Researcher: The target is a DUF5615 domain-containing protein from Bacteroidia: MRFLFDQNISHRILKLLPENYSGSTTVKQEGLTNSPDKEIWEFAKTNKFIIVTQDSDFNDINSLYGFPPKIIWIRTGI

The starting design is a 74-residue minibinder: MSKELKKLIKKAKKKIKKKIKKNPKDKDFKEPLMGISPVAEDILVNNPDSSLTVTFKIDDYTVTFTFPPAKKKN

Predicted starting complex, target first:
């Protein structure tokens, strides 16, 4: 399984992952930082990434399309 | 490391079991939860005053875990 991390998540995190997730990457490393959220979503779907994001916009995209990629939404806060 | 994080993961597994009573497919949350645990731990250590909320979205299901702030000095 592989994670696709949002640009707001440090690439250092990739080194902390279990070996089974060694193919994980970031939006920044894939050159998708300036891409629309839908393009990032389609990239994750096609390549079978699990999206890890701090942005809720991917949840809205999932509601509109069938067989969406899995999403882990992370919030720090109050 | 954090026994408190391990307890939260254990509580999260119980919530998944309750959802599995309704939807046996919720088994798919276990592997991603194990994979993201080091990331969650790192965020909690670097943000000791903040809680961390992790939401898994698979199909129509949403499962949320909340981790309390790292609170402990020993």
């Amino acid at each position: 399984m592989r994670f696709l991390f949002d640009q707001n998540i440090s690439h250092r995190i990739l080194k902390l992952l279990p070996e089974n997730y060694s193919g994980s990457t970031t939006v920044k490393q894939e050159g998708l930082t300036n891409s629309p959220d839908k393009e990032i979503w389609e990239f994750a779907k096609t390549n079978k990434f699990i999206i890890v994001t701090q942005d809720s916009d991917f949840n809205d995209i999932n509601s509109l399309y069938g067989f969406p990629p899995k999403i882990i939404w992370i919030r720090t806060g109050i | 490391m954090s026994k408190e994080l391990k307890k939260l993961i254990k509580k999260a597994k119980k919530k998944i079991k309750k959802k599995i009573k309704k939807n046996p497919k919720d088994k798919d949350f276990k592997e991603p939860l194990m994979g993201i645990s080091p990331v969650a731990e790192d965020i909690l250590v670097n943000n000791p005053d903040s809680s961390l909320t992790v939401t898994f979205k698979i199909d129509d299901y949403t499962v949320t875990f909340t981790f309390p702030p790292a609170k402990k000095k020993n």

How does it sit?

Modeller: All structures and binding effects here come from computation, with nothing measured. The binder's first strand pairs with the target's I71 to G77 through backbone hydrogen bonds. Its second helix lies across a hydrophobic surface that includes target F3, F5, I13, L16, V52 and I72.

Researcher: What do L33W, M34D, A70L and K73H do together?

Modeller: The design ranks better and becomes the current lead. Binder position 34 grazes target P18 before and after, and the other three make no lasting target contact. Binder I36 gains contact with target I74, but nothing clearly explains the improvement.

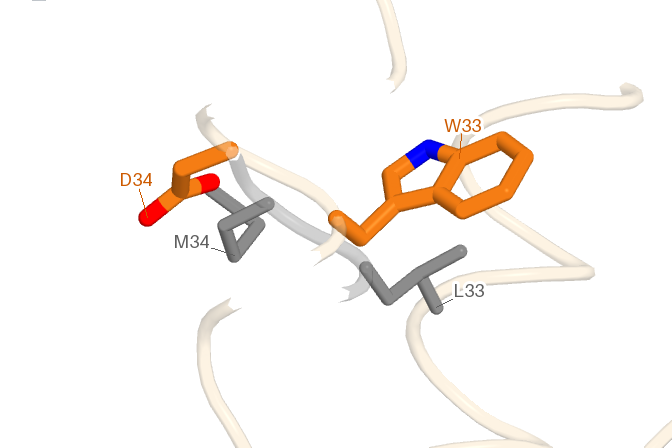
Binder mutations M34D and L33W, with old side chains gray and new ones orange; target residues, blue in these close-ups, are too distant to appear here. The close-ups each come from a single predicted structure, whose polar contacts are dashed; some don't hold up in repeat predictions, and the text doesn't count them.

Researcher: What about D42L, in the second helix?

Modeller: It ranks far worse, with no reliable placement on the target. In the current lead, binder D42 forms a salt bridge with target R12 and touches I13 and L16. Leucine could suit those hydrophobic neighbors, but losing the charge pair probably outweighs that.

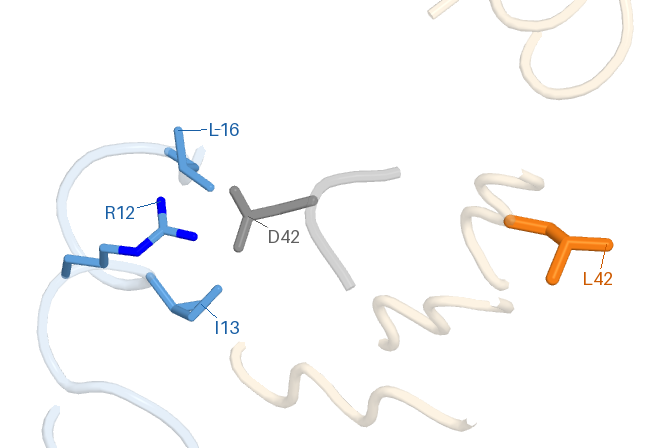
D42L laid onto the earlier design's pose, with target R12, I13 and L16.

Researcher: And L52Y with T55S, on the strand?

Modeller: The modelled interaction gets much weaker, and the pose is uncertain. Binder L52 rests against target I74, while T55 shares a backbone hydrogen bond with target W73 and leans on it. Tyrosine may be too bulky, or serine, lacking threonine's branching, may support the strand less well.

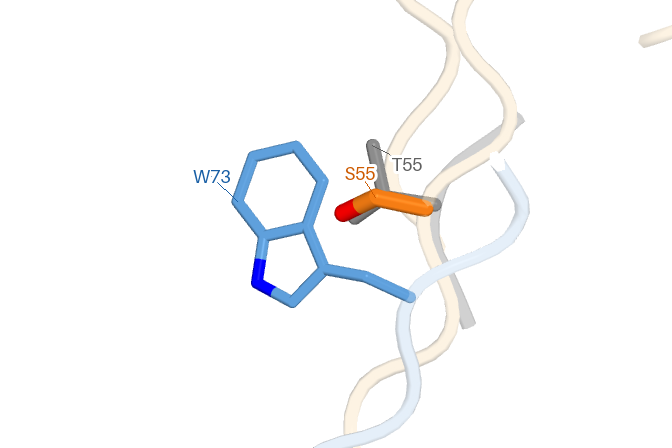
T55S beside target W73.

Researcher: How about D26S, E31D, T55I and K57Q?

Modeller: The ranking is about the same, so the current lead stays. Binder position 26 remains out of contact, and 31, 55 and 57 keep their hydrogen bonds to target Y21, W73 and I71. These involve backbone atoms, which may explain the tolerance. Binder Q57 and F29 gain contact with target I71 and M1 respectively, while I58 loses target K70.

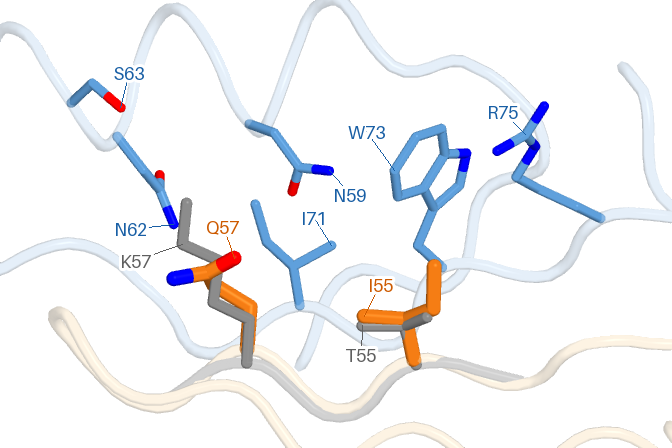
T55I and K57Q with target N59, N62, S63, I71, W73 and R75.

Researcher: What happens with D26N, D49L, V54T and I58V?

Modeller: This design is predicted to bind far more weakly and has no dependable pose. In the current lead, binder D26 makes no lasting contact, D49 skims target G77 and I78, V54 skims I72 and W73, and I58 lies against K70. A polar group at 54 or a shorter side chain at 58 could hurt, but their effects cannot be separated.

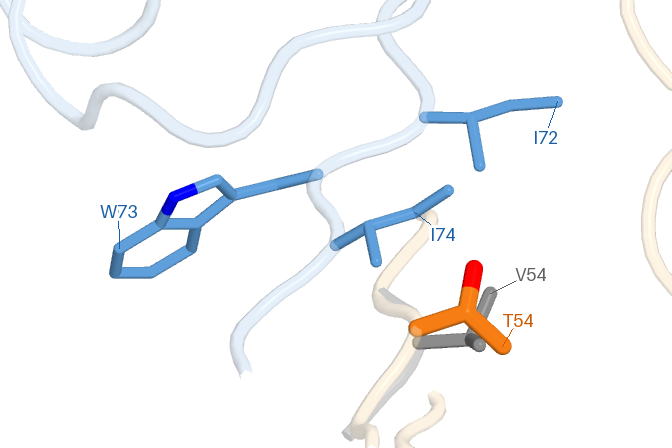
V54T laid onto the earlier design's pose, with target I72, W73 and I74.

Researcher: And D34M with I36T?

Modeller: It ranks worse, and its placement is unresolved. Binder position 34, only brushing target P18, returns to its starting methionine. I36 nestles among target F3, V52, I72 and I74, so a smaller, polar threonine in that hydrophobic patch is the likelier cause.

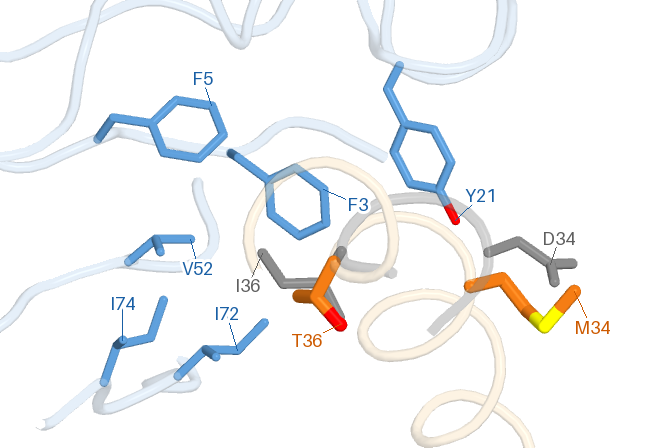
I36T and D34M with target F3, F5, Y21, V52, I72 and I74.

Researcher: What does E31K do alone?

Modeller: Predicted binding is essentially unchanged, and the mutation is not kept. The binder's lysine retains the backbone hydrogen bond to target Y21 and adds contact with M1. Charge seems to matter little here.

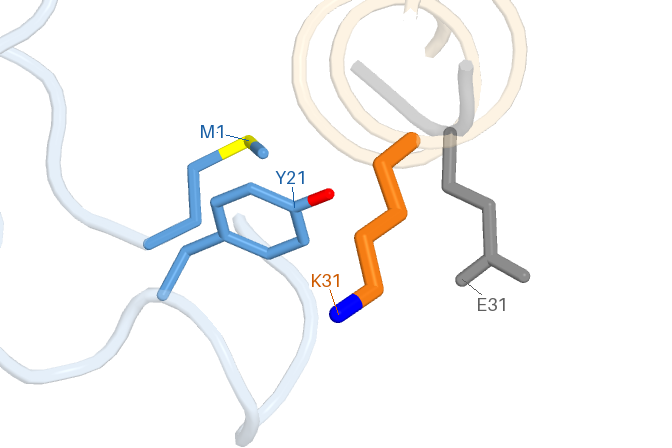
E31K beside target M1 and Y21.

Researcher: And its neighbor, P32M?

Modeller: The modelled interaction gets stronger, and this becomes the current lead. The binder's proline only grazes target F3, Y21 and I72, whereas methionine settles against I50, K70 and I72. Its long, flexible side chain probably fills that surface better. Binder I36 also trades target I74 for F5, and D42 loses target I13.

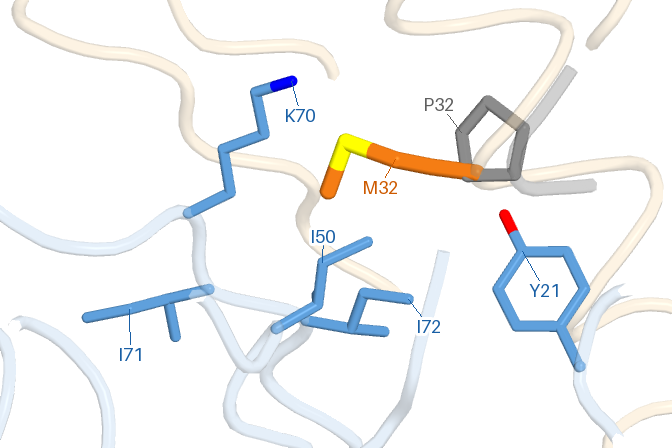
P32M with target Y21, I50, K70, I71 and I72.

Researcher: What about S50M with F56L?

Modeller: The pair is computed to be favorable, and both are carried forward. In a binder loop, serine 50 hardly reaches target G77 and I78, while methionine lies along T76, G77 and I78. Binder position 56 contacts target I72 with either side chain. The added nonpolar contact at 50 is a plausible cause, though leucine may contribute.

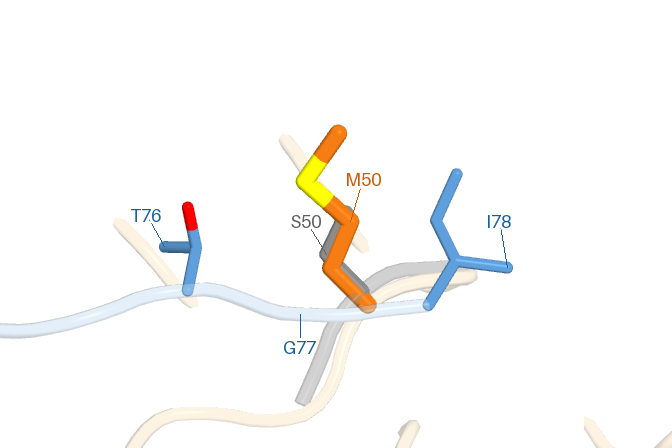
S50M beside target T76, G77 and I78.

Researcher: And D59E, just past the strand?

Modeller: It is predicted to bind more tightly and becomes the current lead. The binder's aspartate only brushes target P68, but glutamate rests against both F67 and P68. The charge is the same, so the extra methylene's reach is the likely benefit.

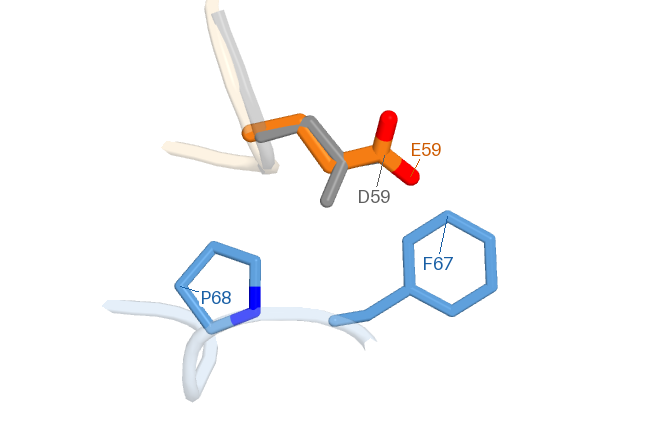
D59E beside target F67 and P68.

Researcher: How do G35N, L56F, K57F and E59D fare?

Modeller: Together they rank far worse. Binder N35 contacts target F3 and hydrogen-bonds to Y21, F57 adds contact with target N59, I71 and W73, and F56 still meets I72. However, binder D59 gives up target F67, E31 loses its bond to Y21, and I36 and P38 lose I74 and L16. A new salt bridge from binder D28 to target K70 does not compensate. Asparagine may displace the helix, but this design also undoes earlier mutations.

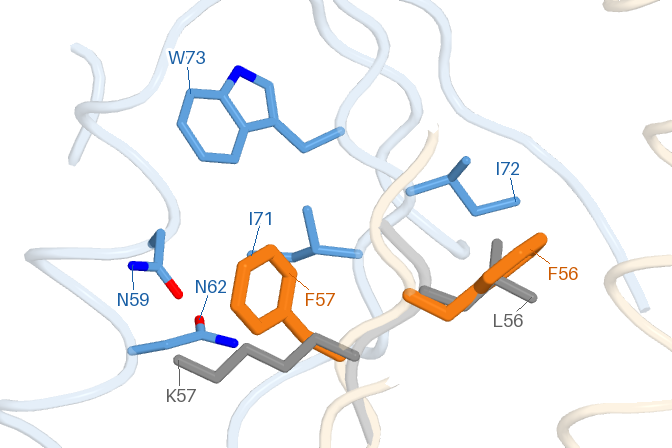
K57F and L56F with target N59, N62, I71, I72 and W73.

Researcher: What about D28E, V39N, T55I and E59R?

Modeller: They are predicted to impair binding severely. Binder position 28 still skims target K70, and 55 keeps its contacts with W73. Binder N39 puts a polar amide against hydrophobic target I13, R59 touches P68 but loses F67, and I36 loses I74. Since T55I appears earlier in a neutral design, suspicion falls more on 39 and 59.

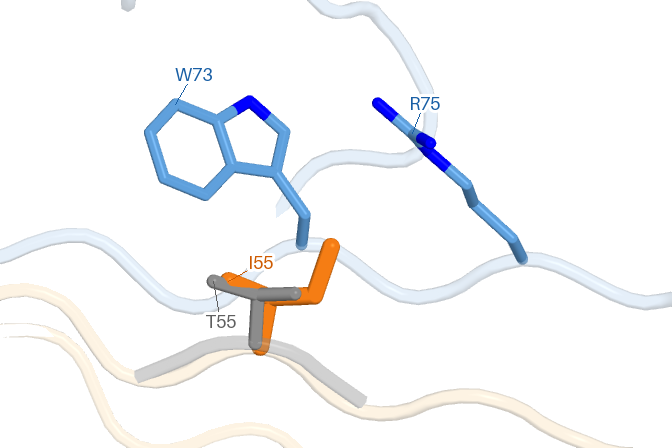
T55I beside target W73 and R75.

Researcher: And I58G by itself?

Modeller: The modelled interaction becomes much weaker. The binder's isoleucine lies against target K70, while glycine scarcely reaches K70 or F67. Glycine removes nonpolar surface and probably loosens the strand. Gains elsewhere, including binder D28's salt bridge with target K70, do not rescue it.

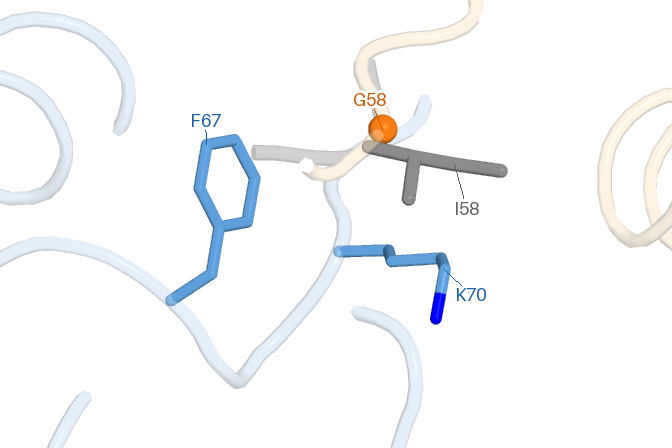
I58G beside target F67 and K70.

Researcher: What does G35L do?

Modeller: It is computed to be strongly unfavorable. The binder's glycine sits lightly by target F3, L17, P18 and Y21. Leucine contacts M1, F3 and Y21, but binder E31 loses its bond to Y21, and I36 loses target F5 and I74. As with asparagine, a side chain here seems to wedge the helix away.

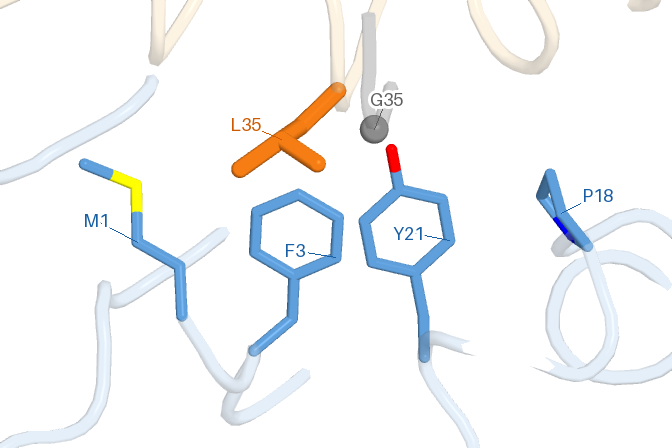
G35L with target M1, F3, P18 and Y21.

Researcher: And K57I?

Modeller: It ranks about level with the current lead and is not kept. The binder's isoleucine preserves the backbone bond to target I71 and adds contact with target N59 and I71, while I36 loses target I74. As with glutamine, the backbone seems to matter more than the side chain.

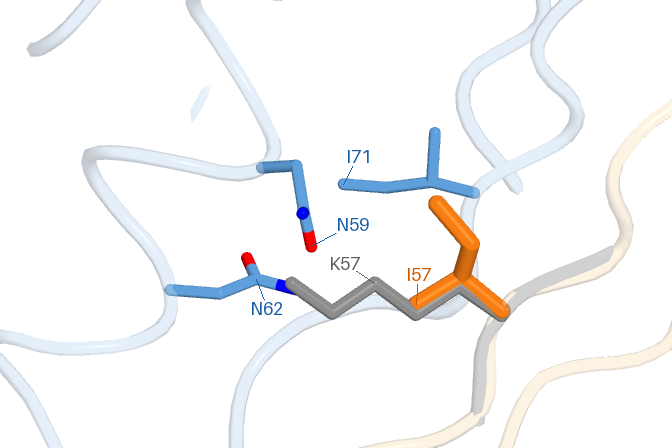
K57I with target N59, N62 and I71.

Researcher: What about I43F?

Modeller: Predicted binding stays about the same, so the current lead stands. The binder's isoleucine skims target I74 and T76. Phenylalanine rests on T76 while binder I36 loses target I74, so the ring appears to fit without a net gain.

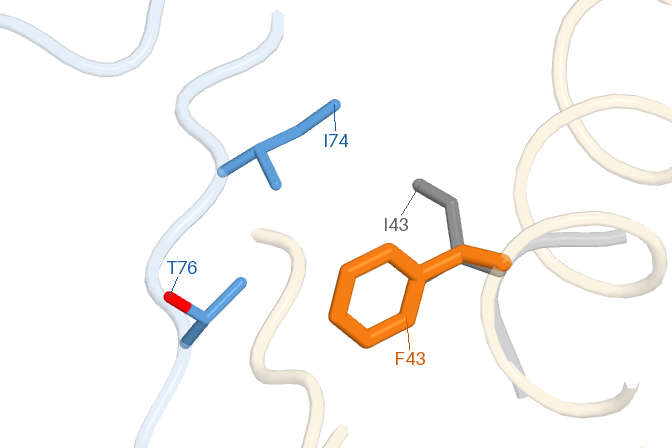
I43F beside target I74 and T76.

Researcher: Which design is best overall?

Modeller: The one carrying L33W, M34D, A70L, K73H, P32M, S50M, F56L and D59E. It ranks far better than the start, with a confidently predicted interface: MSKELKKLIKKAKKKIKKKIKKNPKDKDFKEMWDGISPVAEDILVNNPDMSLTVTLKIEDYTVTFTFPPLKKHN

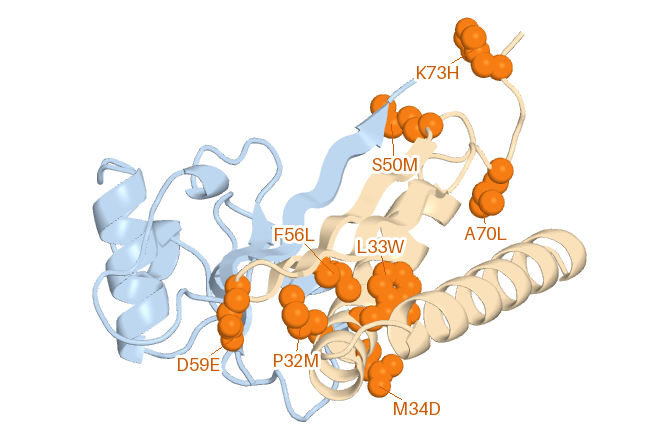
The final complex, with the target pale blue, the binder pale orange and side chains that differ from the start as orange spheres.

Researcher: What does this target want from a binder?

Modeller: The predictions favor a strand whose backbone, at binder positions 51, 53, 55 and 57, pairs with target G77, R75, W73 and I71. Beside it, they favor a helix with hydrophobic M32, I36 and V39 covering the target's nonpolar surface, and acidic D42 facing target R12. At the strand's ends, they favor side chains with reach: binder I58 against target K70, E59 against F67 and P68 and, less certainly, M50 against I78.

Binder positions 31, 43 and 57 tolerate some variation. The predictions argue against bulk at 35, losing the charge at 42 and glycine at 58. More tentatively, because these come in combinations, they disfavor polar residues at 36 and 39.